The starting design was an antibody Fv with no reliably predicted position on its target, the FKBP-type domain of the Escherichia coli peptidyl-prolyl isomerase SlyD. All structures and outcomes here were computed by a structure prediction model, and real binding may differ.

Target sequence: MKVAKDLVVSLAYQVRTEDGVLVDESPVSAPLDYLHGHGSLISGLETALEGHEVGDKFDVAVGANDAYGQYDENLVQRVPKDVFMGVDELQVGMR

Starting design: VH: EVQLVQSGAEVKKPGESLKISCKGSGYTFAFYNIGWVRQMPGKGLEWMGIIHPFESETRYSPSFQGQVTISADKSITTAYLQWSSLKASDTAMYYCARPRKFFFAEYAYWGQGTLVTVSS VL: DIVMTQTPLSSPVTLGQPASISCRSSQSLNLSEDLSMLSWLQQRPGQPPRLLIYKHSNLDSGVPDRFSGSGAGTDFTLKISRVEAEDVGVYYCMQTFITPTTFGGGTKVEIK

Predicted starting complex, target first:
Amino acid sequence: MKVAKDLVVSLAYQVRTEDGVLVDESPVSAPLDYLHGHGSLISGLETALEGHEVGDKFDVAVGANDAYGQYDENLVQRVPKDVFMGVDELQVGMR
Amino acid sequence: EVQLVQSGAEVKKPGESLKISCKGSGYTFAFYNIGWVRQMPGKGLEWMGIIHPFESETRYSPSFQGQVTISADKSITTAYLQWSSLKASDTAMYYCARPRKFFFAEYAYWGQGTLVTVSS
Amino acid sequence: DIVMTQTPLSSPVTLGQPASISCRSSQSLNLSEDLSMLSWLQQRPGQPPRLLIYKHSNLDSGVPDRFSGSGAGTDFTLKISRVEAEDVGVYYCMQTFITPTTFGGGTKVEIK
């Protein structure tokens, strides 16, 4: 089954800065669960997750925003390529 | 550690513009959304919308679409709520809030609130 | 939009006695049979809201264990096992299952 709108998605993930500092994570034992396609995640992340299957492991770069506005070394923020571990569990249907 | 500090109270007249702010600190600002919540005097909570700072993507409650503008400036870790022309019915307390986790809107961190009073 | 209905509107309670607040949603908030996207907020007089419970039953950090959440589907309950003076305020349920986020109308807890 593939990630699509109105499906329940469980994610295990790590989010790190470009220099490797851990920002946030959800391990396989305590995954992040959400209803896909309803604005629970940033658009770019929901798009990147679309069509992935149970057990997929992949990386998403989400640093595109650092190209906007004024440059400041202390405020430049990037998400490393190895952000996601994969979709652990899918449930079908809306409730 | 995580703090959301809002701009001070405002007293305005109908027709005036206003931009209030919410400065985030103690965390990586660009990675967490900021939601705005209205509380009219003596009333409950109303979700107005959110911004996802690193994509600058906004989403509005249908009740507030076209009524306010939500924005953010990542360089100073600040989110904004803005009116081009205030009405007396905009008199309320306005809160900004940040979710507990990177992706979700379980609002665990709240600003102190900004009281906006609009009167003739 | 998911409509959230709270009862009672007001809950006067004797100090040290339990309080129970009900929240009903217009549709199921279940992500799975063990997980509902329902949170409880506390708003003390003159203060911003504070997260008490997330995912229907998990206490947020620093929340006393006299608070508990239960329920599933469309019916949820917040319980305070022994009400203390500091528990006075308005309690809101909040769903984060789908956008827009919506709140219950609030329940005022007060000491009688």
């Amino acid at each position: 089954m593939k990630v699509a709108k109105d499906l329940v998605v469980s994610l295990a993930y790590q989010v790190r800065t470009e220099d490797g500092v851990l920002v946030d994570e959800s391990p396989v034992s305590a995954p992040l669960d959400y209803l896909h396609g309803h604005g629970s995640l940033i658009s770019g992340l929901e798009t990147a997750l679309e069509g992935h299957e149970v057990g997929d492991k992949f990386d998403v770069a989400v640093g595109a925003n650092d190209a906007y506005g004024q440059y400041d070394e202390n405020l430049v923020q990037r998400v490393p390529k190895d952000v996601f571990m994969g979709v652990d569990e899918l449930q079908v249907g809306m409730r | 550690e995580v703090q959301l500090v809002q701009s001070g109270a405002e007293v305005k007249k109908p027709g005036e513009s206003l931009k209030i702010s919410c400065k985030g600190s103690g965390y990586t600002f660009a990675f967490y959304n900021i939601g705005w919540v209205r509380q009219m005097p003596g009333k409950g909570l109303e979700w107005m919308g959110i911004i996802h700072p690193f994509e600058s993507e906004t989403r509005y409650s249908p009740s507030f679409q076209g009524q306010v503008t939500i924005s953010a400036d990542k360089s100073i870790t600040t989110a904004y709520l803005q009116w081009s022309s205030l009405k007396a019915s905009d008199t309320a307390m306005y809160y900004c809030a940040r979710p507990r986790k990177f992706f979700f809107a379980e609002y665990a961190y709240w600003g102190q609130g900004t009281l906006v009073t609009v009167s003739s | 939009d998911i409509v959230m209905t709270q009862t009672p509107l007001s809950s006067p309670v004797t100090l040290g006695q339990p309080a129970s607040i009900s929240c009903r949603s217009s549709q199921s908030l279940n992500l799975s049979e063990d997980l509902s996207m329902l949170s409880w907020l506390q708003q003390r007089p003159g203060q911003p809201p504070r997260l008490l419970i997330y995912k229907h039953s998990n206490l947020d950090s620093g929340v006393p264990d006299r608070f508990s959440g239960s329920g599933a589907g469309t019916d949820f309950t917040l319980k305070i096992s022994r009400v203390e003076a500091e528990d006075v305020g308005v309690y809101y349920c909040m769903q984060t299952f789908i956008t827009p986020t919506t709140f219950g109308g609030g329940t005022k807890v007060e000491i009688k």

Binder residues carry the prefix H: (heavy chain) or L: (light chain), and target residues have none. Numbering is sequential along each chain.

## Variant 1: H:Pro53 and H:Phe104

H:Pro53 to Leu in CDR-H2 was paired with H:Phe104 to Arg in CDR-H3. Neither original residue had assignable contacts. Predicted affinity stayed about the same, and the starting design remained the baseline. The Fv still lacked a dependable placement, leaving no contacts to interpret.

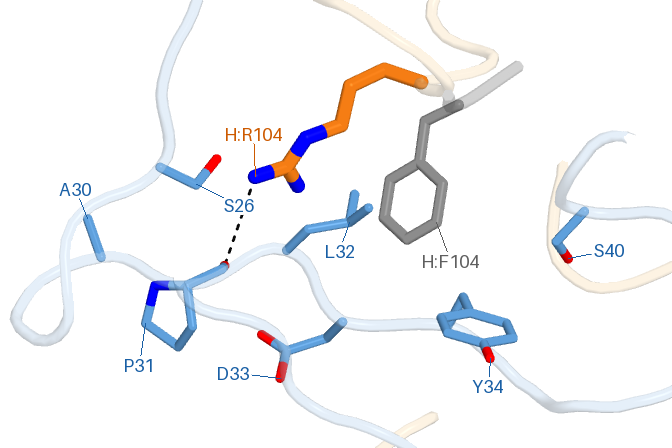
H:Phe104 to Arg near Leu32, Asp33 and Tyr34, with the old side chain gray, the new one orange and target residues blue. Throughout, dashed lines are the polar contacts of just the one model drawn; the text follows the consensus of the predictions, so the two can differ.

## Variant 2: H:Ala30 and L:Lys55

This variant combined H:Ala30 to Gln in CDR-H1 with L:Lys55 to Asn in CDR-L2, again at positions without known partners. The modelled interaction was essentially unchanged, and neither mutation was kept. How the Fv sat remained uncertain.

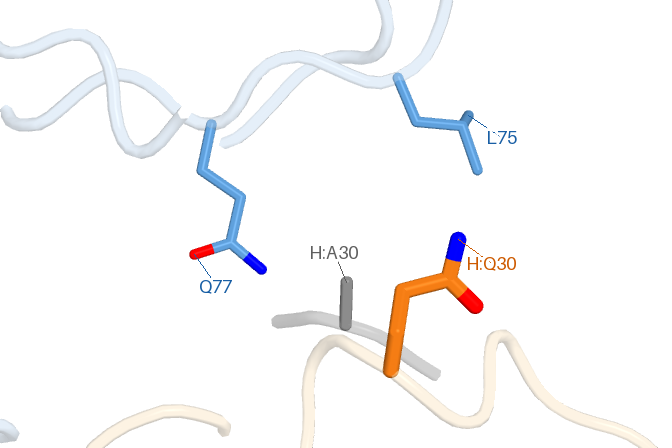
H:Ala30 to Gln, with Leu75 and Gln77.

## Variant 3: H:Phe54

H:Phe54 to Ile changed a CDR-H2 residue with no established contacts. The modelled interface improved slightly, and this became the baseline. The Fv now had a credible placement, with H:Ile54 against Val62. A compact, branched side chain may have fitted this surface more easily than an aromatic ring.

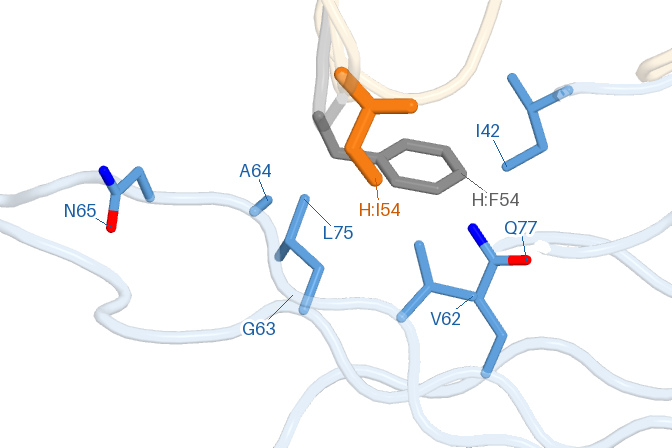
H:Phe54 to Ile, with Ile42, Val62, Gly63 and Ala64.

## Variant 4: H:Glu55 and L:Leu31

The mutations were H:Glu55 to Leu in CDR-H2 and L:Leu31 to Tyr in CDR-L1. The glutamate had touched Ile42 and hydrogen-bonded to the Gly44 backbone, while L:Leu31 had nestled among Val8, Asp33, Tyr34 and Leu35. Predicted affinity fell, and the baseline stood. The Fv lost its defined placement. Tyrosine may have crowded the leucine's site, or the loss of a polar group at H:55 may have mattered; the pair did not separate these causes.

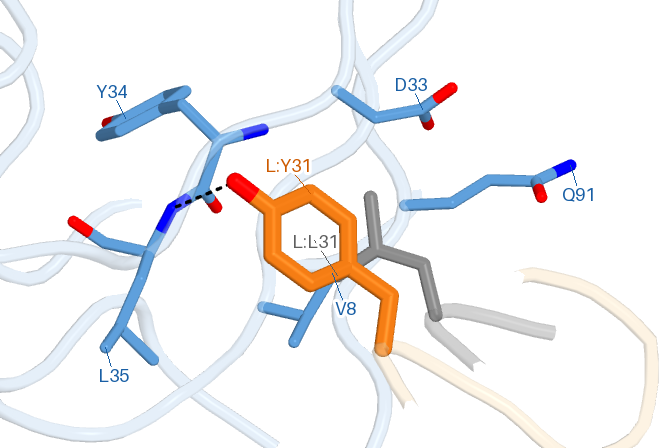
L:Leu31 to Tyr, with Val8, Asp33, Tyr34 and Leu35.

## Variant 5: H:Lys101 and L:Asn30

H:Lys101 to Asn in CDR-H3 accompanied L:Asn30 to Tyr in CDR-L1. The lysine had formed a salt bridge with Asp24 and a hydrogen bond to the Glu25 backbone; L:Asn30 had grazed Arg95. Predicted affinity hardly moved, so the baseline was retained.

H:Asn101 only brushed Asp24, and hydrogen bonds to Gly44 and His38 disappeared elsewhere. However, the L:Tyr30 backbone bonded to Arg95 and L:Lys55 gained a salt bridge with Asp33, perhaps offsetting those losses.

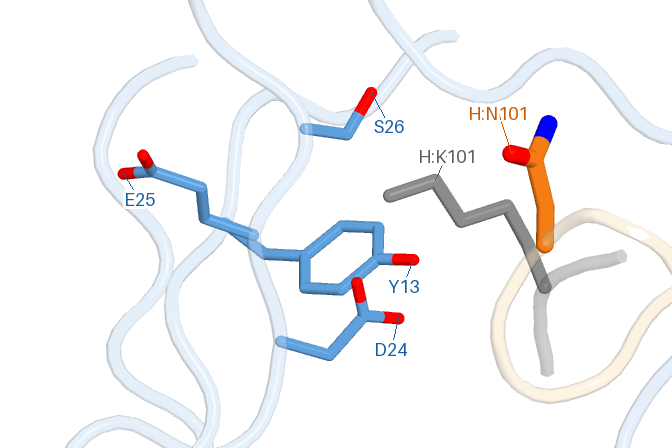
H:Lys101 to Asn, with Asp24 and Glu25.

## Variant 6: H:Phe31 and L:Phe97

H:Phe31 to Tyr in CDR-H1 came with L:Phe97 to Ile in CDR-L3. The first ring had rested on Val23, the second on Leu35 and Arg95. The variant was predicted to bind more tightly, and both mutations were carried forward.

H:Tyr31 touched Thr17, Val23 and Val83 and hydrogen-bonded to the Asp82 backbone. L:Ile97 retained Leu35, while L:Thr99 gained a backbone-to-backbone bond with His38. The added hydroxyl plausibly anchored the ring, although neither mutation was tested alone.

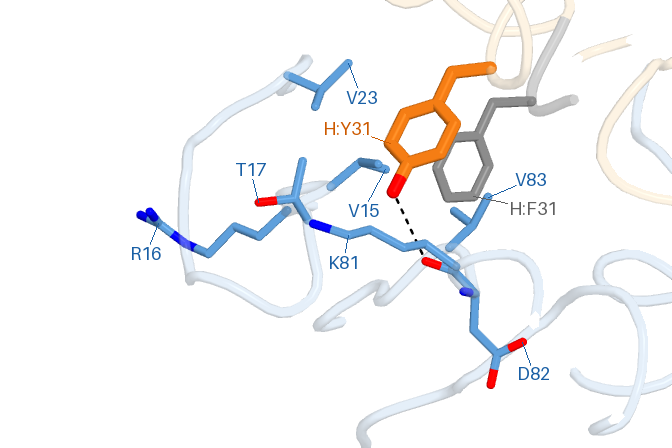
H:Phe31 to Tyr, with Thr17, Val23, Asp82 and Val83.

## Variant 7: H:Glu55

H:Glu55 to Asn replaced a side chain that had contacted Ile42 and Gly63 and bonded to the Gly44 backbone. Predicted affinity rose, giving a new baseline. H:Asn55 lay against Ala64, H:Ala30 reached Pro80, and H:Ile54 gained Pro80 and Asp82, although H:Arg59 lost a bond to Gly39. A shorter, uncharged residue probably let the loop settle better against this acidic target.

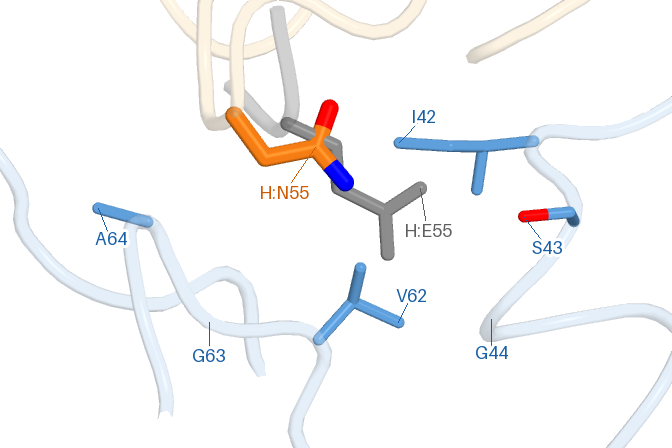
H:Glu55 to Asn, with Ile42, Gly44, Gly63 and Ala64.

## Variant 8: H:Phe102 and L:Thr99

H:Phe102 to Val in CDR-H3 was combined with L:Thr99 to Leu in CDR-L3. The phenylalanine had lain among Tyr13, Val15, Asp24, Val83 and Met85, and the threonine had hydrogen-bonded to the His38 backbone. The modelled interaction got weaker, and both were discarded.

H:Val102 retained only Asp24. L:Leu99 touched Gly39 and kept the main-chain bond to His38 but lost the side-chain one. Valine was probably too small for the hydrophobic patch, though the missing threonine hydroxyl could also have contributed.

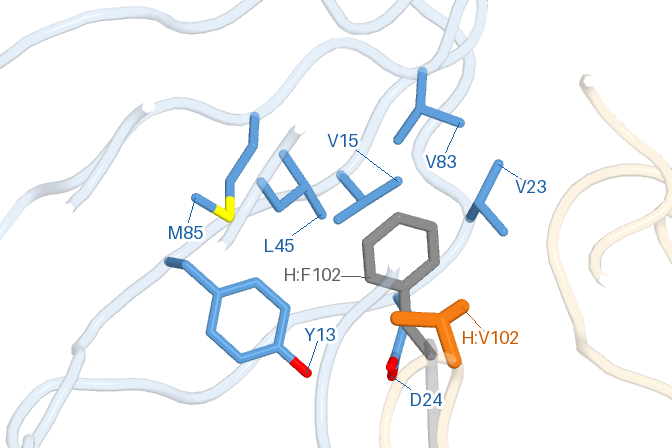
H:Phe102 to Val, with Tyr13, Val15, Asp24, Val83 and Met85.

## Variant 9: H:Tyr31 and H:Asn55

H:Tyr31 to Phe and H:Asn55 to Glu restored two starting residues. The tyrosine had touched Val15, Thr17, Val23, Pro80 and Val83 and bonded to Asp82; the asparagine had touched Ala64. The modelled interface deteriorated, and the baseline stayed.

The Fv shifted, moving H:Phe31 toward Val62 and Val79. H:Glu55 bonded to the Ser43 and Gly44 backbones but lay near Asp66. Repulsion between these acids and loss of the tyrosine's hydrogen bond were both plausible causes.

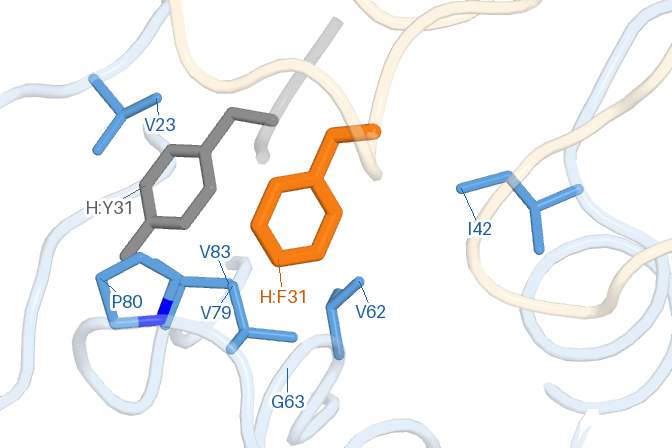
H:Tyr31 to Phe, with Val23, Val62, Val79 and Val83.

## Variant 10: L:Met37

L:Met37 to Tyr altered a CDR-L1 residue that had scarcely reached Asp33. The mutation was expected to reduce affinity and was not kept. The tyrosine bonded to the Asp33 backbone, but CDR-H1 lost contacts with Val15 and Pro80, and H:Glu57 approached the like-charged Asp66. The bulky ring may have gained its bond at the expense of the heavy chain's fit.

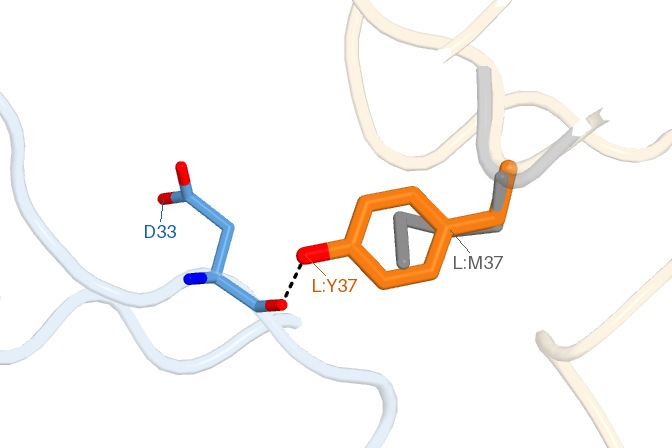
L:Met37 to Tyr, with Asp33.

## Variant 11: L:Asn30 and L:Met37

L:Asn30 to Ser and L:Met37 to Leu both lay in CDR-L1. The asparagine's backbone had bonded to Arg95, and the methionine had brushed Asp33. The modelled interaction got slightly stronger, and the pair entered the baseline.

L:Ser30 preserved the backbone bond, and L:Leu37 lightly touched Asp33 and Tyr34. L:Lys55 gained a salt bridge with Asp33 and a bond to the Pro31 backbone, while H:Tyr32 settled against Asp24. The benefit therefore seemed indirect and could not be assigned to either mutation.

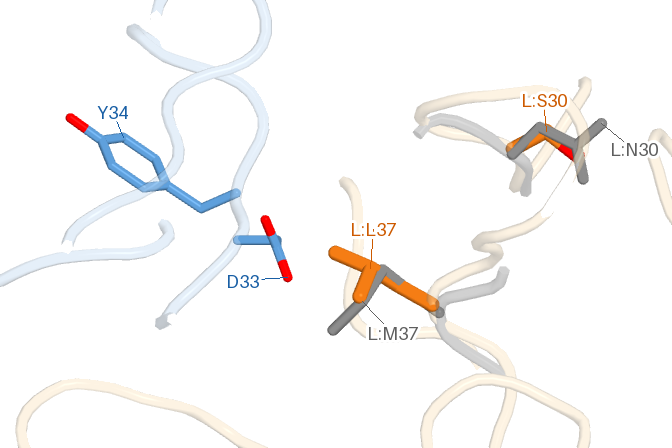
L:Asn30 to Ser and L:Met37 to Leu, with Asp33 and Tyr34.

## Variant 12: H:Ile54

H:Ile54 to Val shortened a side chain that had spanned Pro80, Lys81, Asp82 and Val83. Little changed in predicted affinity, and isoleucine stayed. Valine kept only Val83, and CDR-H1 lost some packing, but H:Phe104 gained Tyr34 and Leu41, which may have compensated.

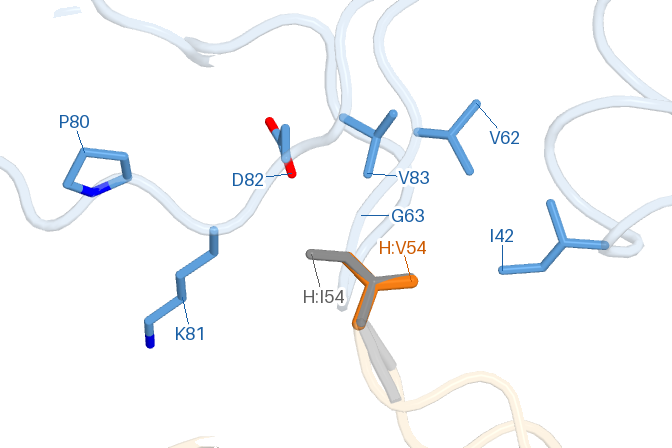
H:Ile54 to Val, with Pro80, Lys81, Asp82 and Val83.

## Variant 13: H:Arg100

H:Arg100 to Lys changed a CDR-H3 residue with no consistent target contact. The variant was predicted to bind more weakly and was set aside. Lysine had no lasting partner either, so direct contacts did not explain the result. CDR-H1 lost contacts with Val15 and Pro80 while CDR-H2 gained Gly63, suggesting that arginine might have supported the loops' arrangement.

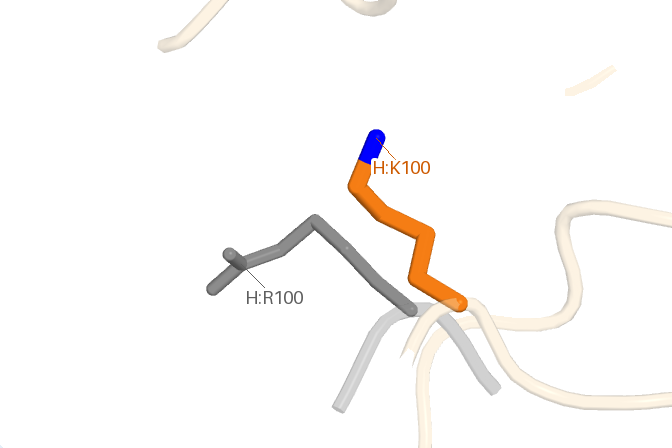
H:Arg100 to Lys, with no target residue near enough to draw.

## Variant 14: H:Ala30 and H:Lys101

H:Ala30 to Ser was paired with H:Lys101 to Ser. The alanine had touched Pro80, and the lysine had engaged Asp24 and Glu25. Predicted affinity fell, leaving the baseline in place.

H:Ser30 still touched Pro80, but H:Ser101 merely grazed Asp24, and H:Tyr31 lost its bond to Asp82 and some packing. The missing salt bridge was probably only part of the cause, since variant 5 had tolerated its loss.

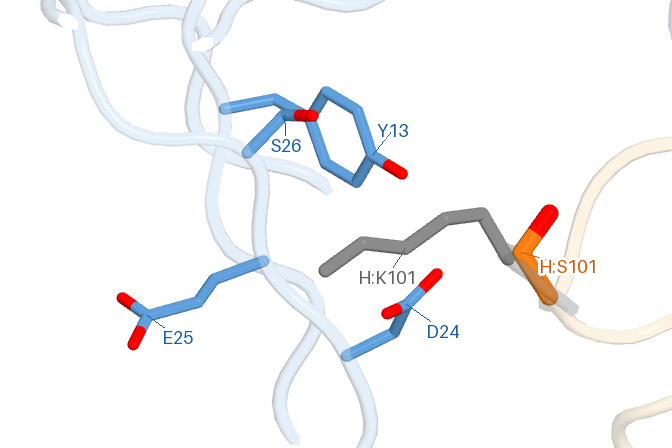
H:Lys101 to Ser, with Asp24 and Glu25.

## Variant 15: H:Glu57

H:Glu57 to Ile replaced a CDR-H2 residue that had lain against Ser43 and hydrogen-bonded to its backbone and side chain. The modelled interface deteriorated sharply, and the mutation was rejected. The Fv could no longer be placed reliably. Isoleucine's side chain cannot form those bonds, which had probably helped fix the binder's orientation.

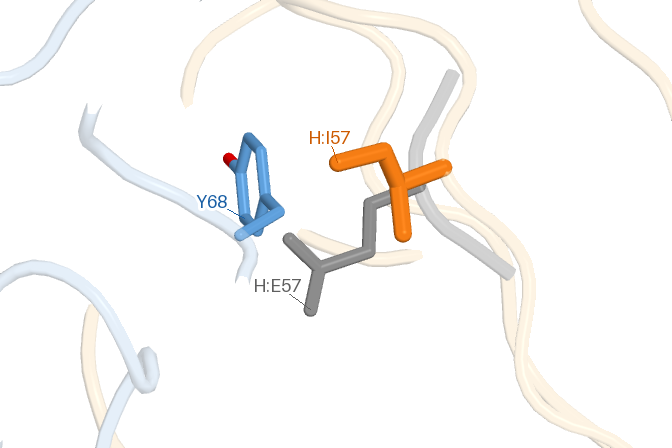
H:Glu57 to Ile, with Tyr68, showing the previous binder superimposed on the new pose.

## The final design

Variant 11 was the best overall. It carried H:Phe31 to Tyr, H:Phe54 to Ile, H:Glu55 to Asn, L:Asn30 to Ser, L:Met37 to Leu and L:Phe97 to Ile. Its modelled interaction was far stronger than the starting design's, although confidence in the interface was only moderate.

Final design: VH: EVQLVQSGAEVKKPGESLKISCKGSGYTFAYYNIGWVRQMPGKGLEWMGIIHPINSETRYSPSFQGQVTISADKSITTAYLQWSSLKASDTAMYYCARPRKFFFAEYAYWGQGTLVTVSS VL: DIVMTQTPLSSPVTLGQPASISCRSSQSLSLSEDLSLLSWLQQRPGQPPRLLIYKHSNLDSGVPDRFSGSGAGTDFTLKISRVEAEDVGVYYCMQTIITPTTFGGGTKVEIK

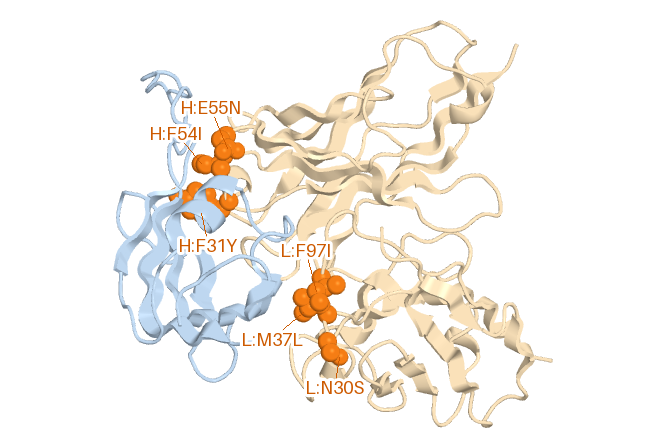
The final complex, with the target pale blue, the binder pale orange and side chains differing from the start as orange spheres.

The predictions favored aromatic residues on the hydrophobic surface around Val15, Val83 and Met85: H:Phe102, the untested H:Phe103, and H:Tyr31, whose hydroxyl could also reach the Asp82 backbone. Aliphatic residues suited the flanks, with isoleucine or valine at H:54, and L:Leu31, L:Ile97 and L:Ile98 around target Leu35.

Among polar positions, they favored glutamate at H:57 for Ser43 and neutral asparagine at H:55. L:Thr99 bonded to the His38 backbone, while H:Lys101 and L:Lys55 paired with Asp24 and Asp33, though the former pairing was not always needed.

The predictions argued most directly against isoleucine at H:57, a bulky ring at L:37, glutamate at H:55 and even a conservative exchange of H:Arg100. Paired mutations also suggested, less certainly, avoiding a small residue at H:102, a large one at L:31, or removal of the hydroxyls of H:Tyr31 and L:Thr99.